# A minibinder against a Streptomyces anti-sigma factor antagonist

The binder covered a patch of helices and loops on a Streptomyces anti-sigma factor antagonist, where exposed hydrophobic side chains lay among arginines and acidic residues.

Target sequence: MVERTVDTAMHTYTVGDQFVLALRGELDLALALTLQPVMGEALPPRPGTVVVNLCQVSFMDCSGLALLCRLRERVNDRGGRLMLLSPRPVVRRLLRLAPLDERFVVIDRLLPARTLN

Starting binder, 94 residues: MKKKYGVGFGLRELDDGKQVVVQIFRLTEEGSIEVHRYQITDDSVEPKTLTYPKEQVKDFYMSKEEAEKILEKIIKLENLSPEAIEILKKIINL

The two are predicted to dock like this:
Amino acid sequence: MVERTVDTAMHTYTVGDQFVLALRGELDLALALTLQPVMGEALPPRPGTVVVNLCQVSFMDCSGLALLCRLRERVNDRGGRLMLLSPRPVVRRLLRLAPLDERFVVIDRLLPARTLN
Amino acid sequence: MKKKYGVGFGLRELDDGKQVVVQIFRLTEEGSIEVHRYQITDDSVEPKTLTYPKEQVKDFYMSKEEAEKILEKIIKLENLSPEAIEILKKIINL
Repeated sequence: MVERTVDTAMHTYTVGDQFVLALRGELDLALALTLQPVMGEALPPRPGTVVVNLCQVSFMDCSGLALLCRLRERVNDRGGRLMLLSPRPVVRRLLRLAPLDERFVVIDRLLPARTLN
Repeated sequence: MKKKYGVGFGLRELDDGKQVVVQIFRLTEEGSIEVHRYQITDDSVEPKTLTYPKEQVKDFYMSKEEAEKILEKIIKLENLSPEAIEILKKIINL
């Protein structure tokens, strides 16, 4: 396996109990179509907090928003919650403009791993 | 068969500004979707056409009425130049 668009556009990692999907590049129709079948498979069965890291996303349109909405539905269905990390200003504006039934939770940095005593 | 179409909007960050992207989705007679993509700055439009199978795109576009509402919001909130606004209006009417 030499190269796939998924490998260049998405990678995953964890910080504490947060499962992170880091996206990169232009989240347009072509990328959304490529990622949609594999993003659900990337999720753990009981994901807890899922964070979509958008800091390297330079463009988003309605297709990208639809992908995020569907991912949120899947995370919610598994008992988790979805947050967006560090969207750039133009992506933040698109999120504000979109007629969403439910706004996304946006954070500017990952929550630190916490240990309760 | 009724002609189906949709409109999508996006914003791109540039080094020295931003770019509005408009996409016109049109169903072909062969059952595929043509996406006419227009990249709009203050004084330019750059078109590109891409083609996708219909089943791949039906969940990712919006009605013309929904897109017109979003366009109005973009015009008001992004302080686009009059020239960019006229370009956007012409593209939506295509």

The binder's first strand made backbone hydrogen bonds with the target loop running from Phe59 to Cys62. On one side, its sheet and a long loop covered target Leu29 and Leu33; on the other, its first helix lay against target Leu97 and Pro99.

All structures and binding changes here were computed from predicted interfaces, and none was measured. Every edit was to the binder, and each mutant was compared with the template, meaning the best design up to that point.

## p.Phe9Ile

Phe9, in the first strand, made a backbone hydrogen bond with target Cys62. According to the structural model, p.Phe9Ile increased binding, and it entered the template. Ile9 kept that bond, and binder Phe60 gained packing on target Arg70. Isoleucine favors strands and may have steadied this one, though the contacts gave no direct explanation.

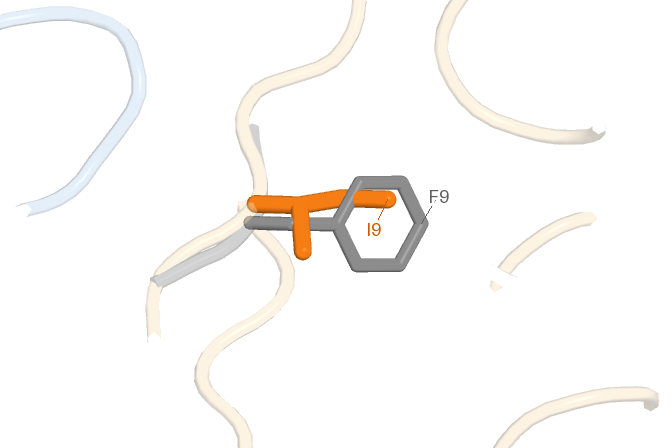
The p.Phe9Ile site, with the old side chain gray, the new one orange, and no target residue (blue in the close-ups) near enough to be drawn. Dashes in these pictures mark polar contacts in a single prediction; the description keeps to bonds found in a majority of the models.

## p.Asp43Lys and p.Leu77Glu

Asp43 sat in a loop without steady target contact, while Leu77, in the first helix, grazed target Leu97. Predicted binding after these edits was stronger, and both were kept. Lys43 stayed clear of the target, but Glu77 formed a salt bridge with target Arg96. That charge pair was the likelier cause, although neither edit was tested alone.

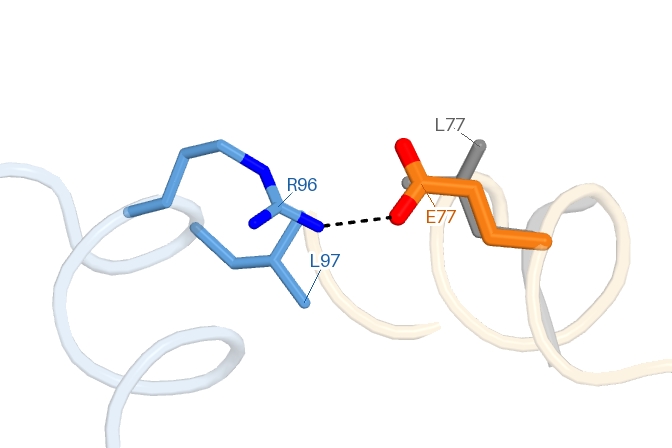
The p.Leu77Glu site with target Arg96 and Leu97.

## p.Leu11Tyr and p.Tyr52Met

Leu11 hydrogen-bonded through its backbone to target Met60 and packed on Val90 and Arg93; Tyr52, in the fourth strand, covered target Leu29 and Leu33. The computed verdict was a large loss. Tyr11 additionally reached target Leu94, but Met52 gave up Leu33, and binder Phe25 and Val35 came off Leu29. Despite new bonds from binder Glu13, the thinner hydrophobic cover or the bulk at position 11 may have been too costly.

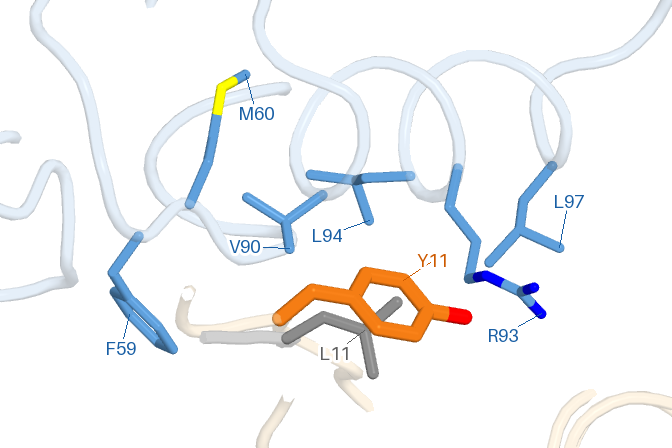
The p.Leu11Tyr site with target Phe59, Met60, Val90, Arg93, Leu94 and Leu97.

## p.Leu11Val and p.Glu66Lys

Here Leu11, against target Met60, Val90 and Arg93, was shortened, and the charge was reversed at Glu66, a helix residue resting on target Pro99. The pair badly hurt predicted binding. Lys66 still touched Pro99, but Val11 retained only Val90, losing even the backbone bond to Met60. Valine was perhaps too short, though the added positive charge could also have mattered.

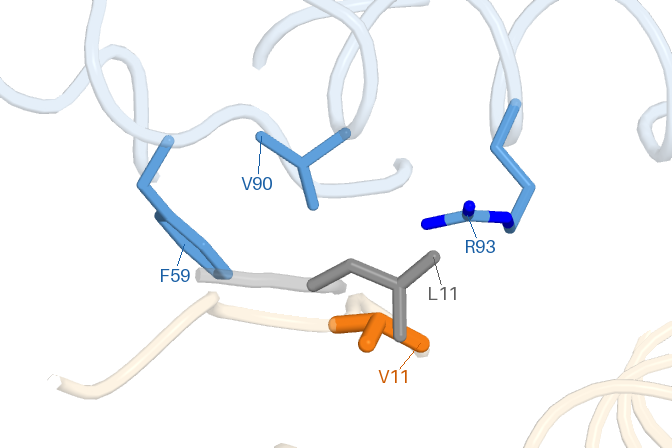
The p.Leu11Val site with target Phe59, Val90 and Arg93.

## p.Gly8Ser and p.Met62Ile

Gly8, in the first strand, only brushed target Cys62, on which the binder's loop residue Met62 packed. Modelled binding seemed stronger than for the template, and both edits were carried forward. Ser8 hydrogen-bonded to the backbone of target Cys62 and Ser63 and to the Ser63 side chain. Ile62 kept the Cys62 contact, and binder Val57 gained target Leu33. The small hydroxyl plausibly satisfied polar groups that glycine could not, but its share was not isolated.

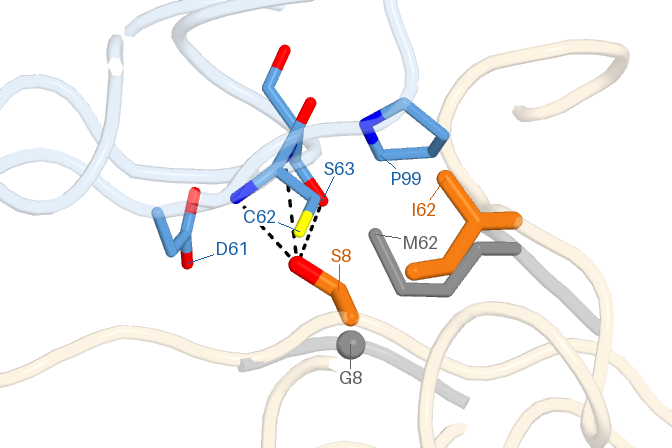
The p.Gly8Ser and p.Met62Ile sites with target Asp61, Cys62, Ser63 and Pro99.

## p.Phe25Tyr and p.Glu77Asp

Phe25, in the second strand, packed on target Leu29, and Glu77 paired with target Arg96. In the structural model these edits left binding about the same, so the template stood. Tyr25 kept Leu29 and hydrogen-bonded to target Ser63, while binder Ser8 lost its bonds to that serine. Asp77 switched to target Arg93. Both changes looked like trades of one polar contact for another.

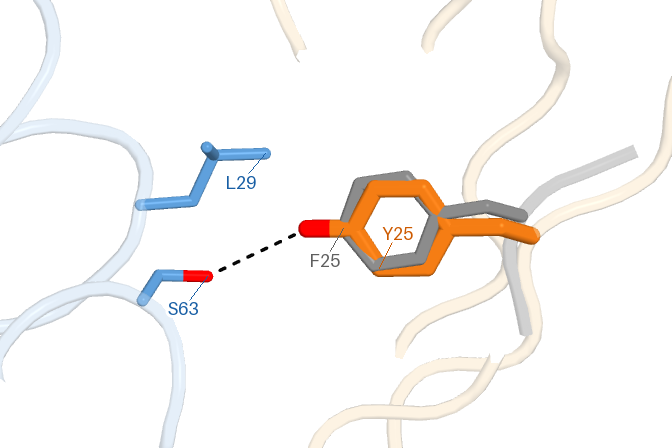
The p.Phe25Tyr site with target Leu29 and Ser63.

## p.Arg12Val and p.Lys18Asn

Arg12, in the first strand, formed a salt bridge with target Glu26 and lay on Phe59; Lys18, in the second, was at the fringe of target Arg93. Predicted binding afterwards was much weaker, and the binder could not be placed reliably. Since valine offers neither arginine's charge nor its reach, I suspected position 12 more than position 18.

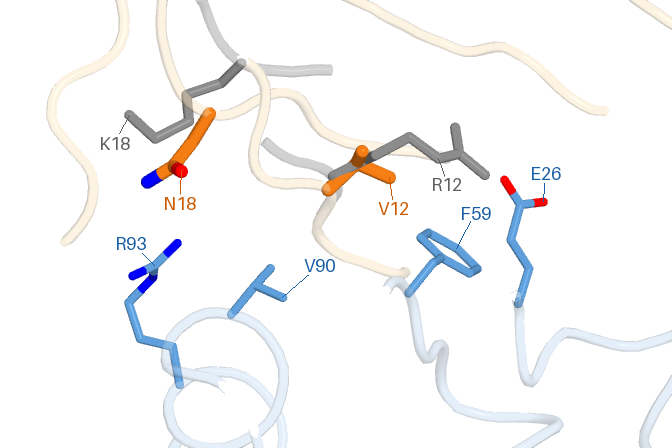
The p.Arg12Val and p.Lys18Asn sites with target Glu26, Phe59, Val90 and Arg93.

## p.Phe60Ile

From the long loop, Phe60 packed on target Leu29, Ala32, Leu33, Gln36, Ser63, Ala66, Leu67 and Arg70. The model scored p.Phe60Ile as a loss. Ile60 kept a backbone hydrogen bond to Ser63 but packed only on Leu29 and Leu33. A broad ring apparently spanned this pocket between helices in a way isoleucine could not.

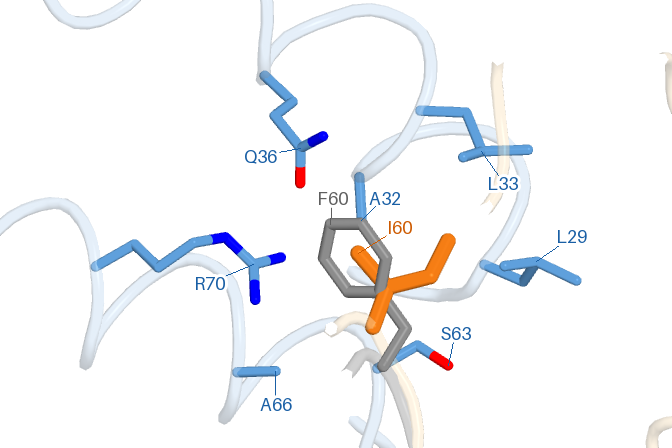
The p.Phe60Ile site with target Leu29, Ala32, Leu33, Gln36, Ser63, Ala66 and Arg70.

## p.Ile9Val and p.Arg12Glu

Ile9 made the backbone bond to target Cys62, and Arg12 engaged target Glu26 and Phe59. Changing them together hurt predicted binding. Val9 preserved its bond and Glu12 still packed on Phe59, but an acid now faced the acidic Glu26. Both substitutions at position 12 had removed the positive charge, which suggested that the salt bridge mattered.

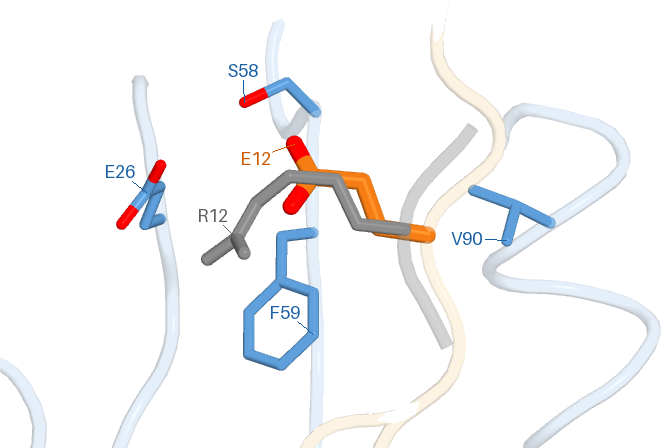
The p.Arg12Glu site with target Glu26, Ser58, Phe59 and Val90.

## p.Val21Phe and p.Gln23Lys

In the second strand, Val21 packed on target Phe59 and Gln23 hydrogen-bonded to target Asp61. This mutant's computed binding seemed far weaker than the template's. Phe21 still met Phe59 and Lys23 made a salt bridge with Asp61, while binder Val57 lost target Leu33. Those contacts hardly explained so large a drop; crowding or a partly buried charge was possible.

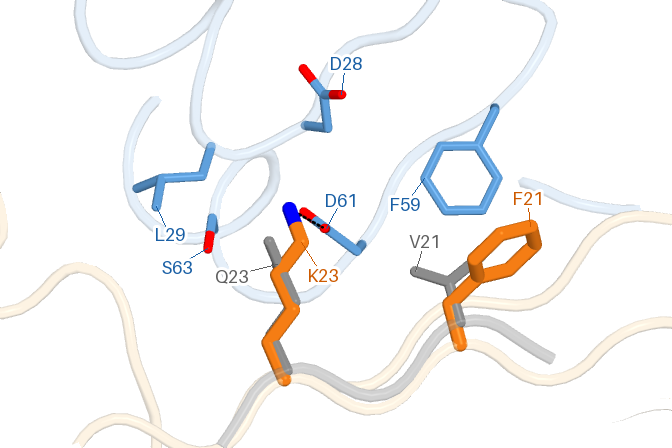
The p.Val21Phe and p.Gln23Lys sites with target Asp28, Leu29, Phe59, Asp61 and Ser63.

## p.Ser8Met

Ser8 hydrogen-bonded to target Cys62 and Ser63. According to the model, p.Ser8Met sharply decreased binding, leaving no trustworthy arrangement of the complex. Glycine had been tolerated here without those bonds, so methionine's bulk was probably the main problem.

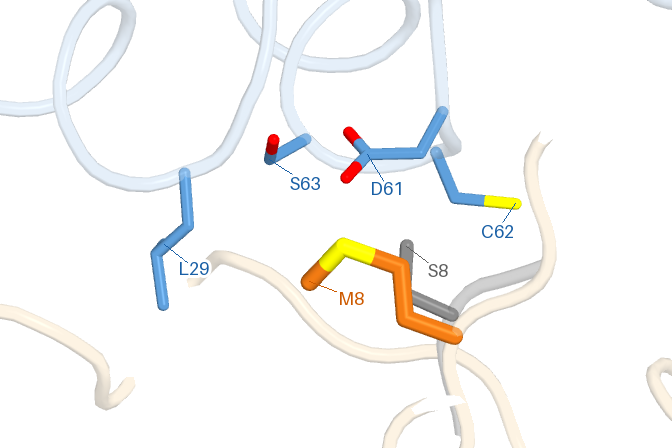
The p.Ser8Met site with target Leu29, Asp61, Cys62 and Ser63.

## p.Leu11Phe and p.Tyr52Phe

Leu11 rested on target Val90 and Arg93, and Tyr52 on target Leu29 and Leu33. Binding after these edits was predicted to be much weaker. Phe52 kept both leucines, and Phe11 added target Leu94, Leu97 and a backbone bond to Met60. The richer contacts did not account for the loss, but a ring at position 11 may have strained the fit.

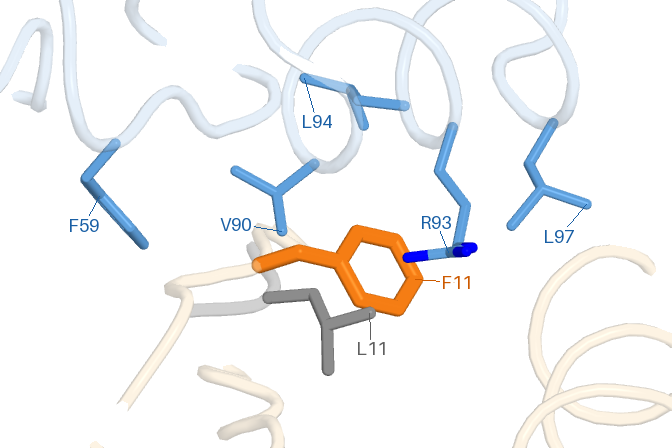
The p.Leu11Phe site with target Phe59, Val90, Arg93, Leu94 and Leu97.

## p.Phe25Val and p.Ile74Thr

Phe25 covered target Leu29, whereas Ile74, in the helix, made only glancing contact with target Leu97. The computed verdict was a heavy loss, with no dependable binding position. Valine may have uncovered Leu29, which tyrosine had still reached, or the polar threonine may have unsettled the helix.

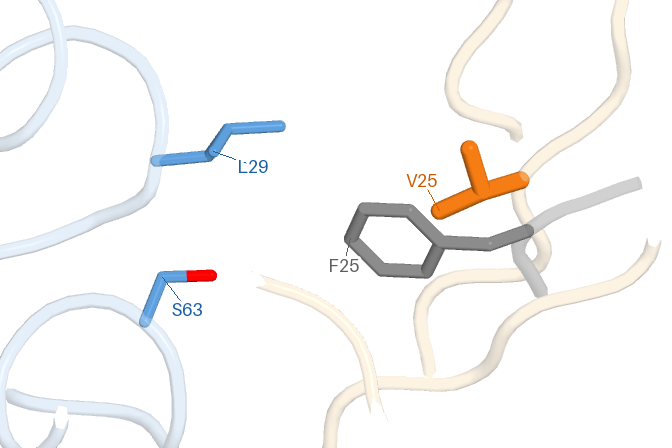
The p.Phe25Val site with target Leu29 and Ser63.

## p.Gly10Ser

Gly10 lay in the first strand, lightly touching target Phe59, Met60 and Asp61. Serine here severely hurt predicted binding, and the model found no convincing placement. With the two backbones so close, there was probably no room for even a small side chain.

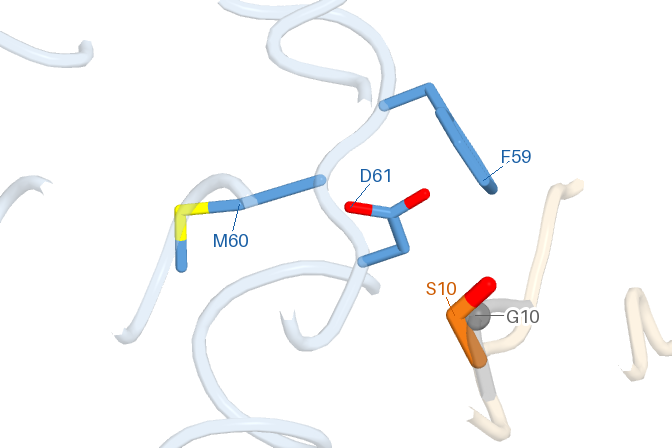
The p.Gly10Ser site with target Phe59, Met60 and Asp61.

## p.Leu11Phe and p.Ile70Leu

Leu11 packed on target Val90 and Arg93, and Ile70, in the helix, on target Leu97. Modelled binding seemed far below the template's. Leu70 kept its contact and the binder gained polar contacts with target Arg96 and Leu97, but Phe11 left Val90 and Arg93 for Leu97. As every mutant with a ring at position 11 had done badly, phenylalanine was the stronger suspect.

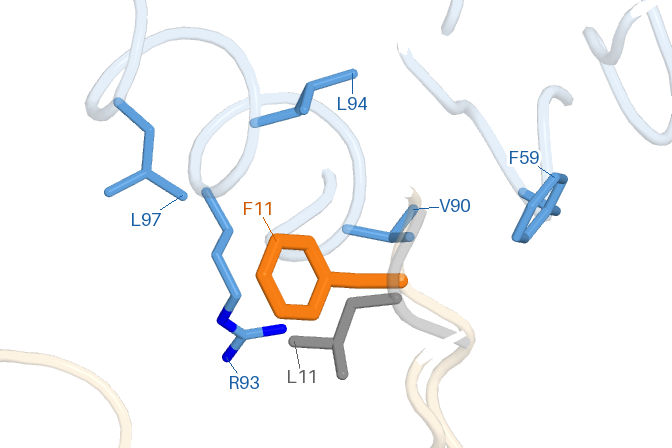
The p.Leu11Phe site with target Phe59, Val90, Arg93, Leu94 and Leu97.

## p.Gln56Asp

Gln56, in the long loop, packed on target Leu33. In the structural model, p.Gln56Asp left binding essentially unaffected and was not adopted. The shorter Asp56 only skimmed Leu33, suggesting that this contact contributed little.

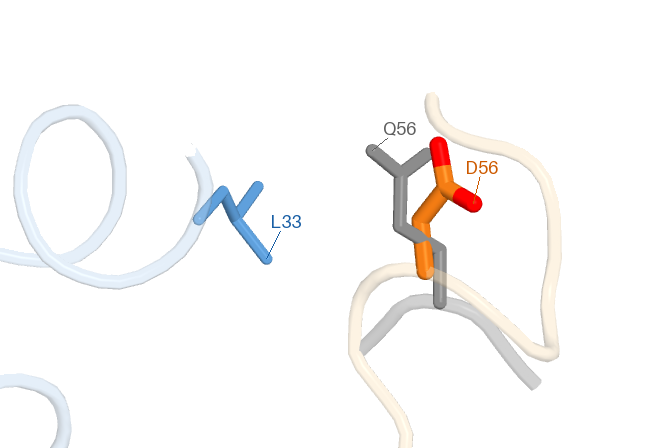
The p.Gln56Asp site with target Leu33.

## p.Asp59Asn and p.Ile70Leu

The loop residue Asp59 by now only brushed target Ala66 and Arg70, while binder Ile70 packed on target Leu97. Predicted binding after these edits was stronger, and both joined the template. Asn59 and Leu70 kept much the same contacts, and binder Ile62 gained target Pro99. Leucine suits helices and may have improved the seating, though the credit could not be divided. The result further implicated Phe11 in the earlier Leu70 mutant.

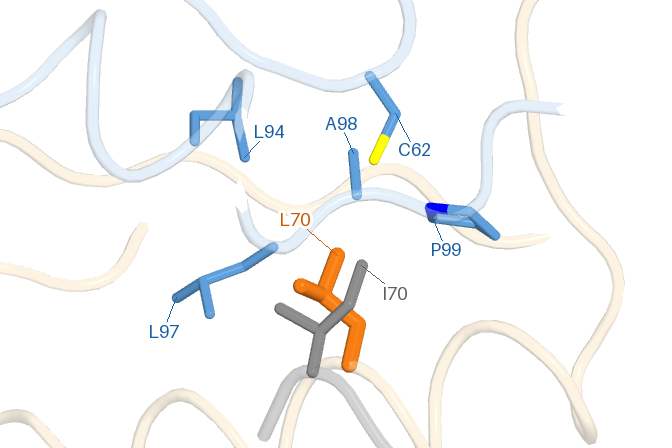
The p.Ile70Leu site with target Cys62, Leu94, Leu97, Ala98 and Pro99.

## p.Leu11Met

In this template, Leu11 lay loosely against target Phe59, Met60, Val90 and Arg93. The model scored p.Leu11Met as roughly neutral, and leucine stayed. Met11 touched the same residues lightly, along with Leu94. Its flexible chain presumably fitted where rings and the short valine seemed not to.

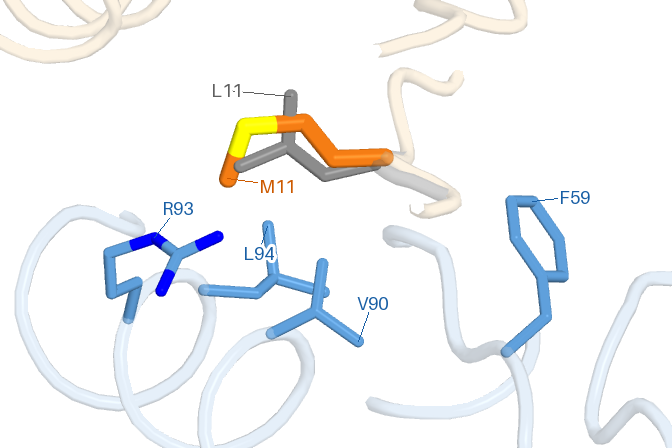
The p.Leu11Met site with target Phe59, Val90, Arg93 and Leu94.

## The resulting design

The best design carried p.Gly8Ser, p.Phe9Ile, p.Asp43Lys, p.Asp59Asn, p.Met62Ile, p.Ile70Leu and p.Leu77Glu. It was predicted to bind far better than the start, with a confidently modelled interface.

Final binder: MKKKYGVSIGLRELDDGKQVVVQIFRLTEEGSIEVHRYQITDKSVEPKTLTYPKEQVKNFYISKEEAEKLLEKIIKEENLSPEAIEILKKIINL

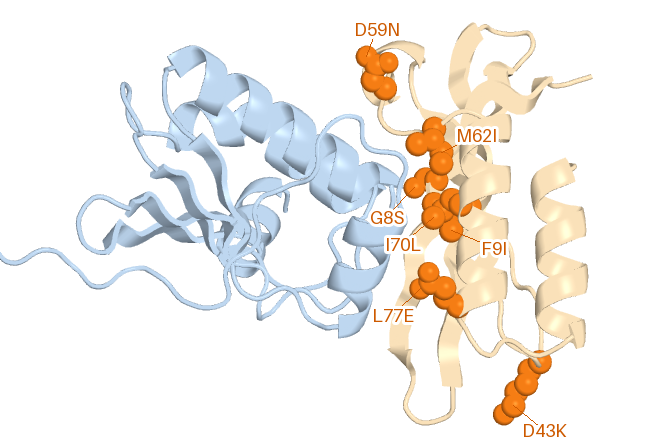
The final complex, with the target pale blue, the binder pale orange, and side chains that differ from the start as orange spheres.

## What this target wants

The predictions favored a close-fitting binder strand along target Phe59 to Ser63: a small hydrogen-bonding serine at position 8, isoleucine at 9, glycine at 10, leucine or methionine at 11, and arginine at 12 facing target Glu26.

They also favored broad hydrophobic cover over target Leu29 and Leu33, with binder Phe60 filling the adjoining pocket and aromatic residues at 25 and 52. Binder Ile62 and Leu70 suited target Pro99 and Leu97, and an acid at 77 suited target Arg96 or Arg93. Binder Val21 and Gln23 were best left facing target Phe59 and Asp61.

The changes to avoid were bulk at position 8, a side chain at 10, and trading the ring at 60 for isoleucine. On the less certain evidence of paired edits, so were rings or valine at 11, loss of the positive charge at 12, and shrinking 25. Extra contacts alone did not assure better predicted binding.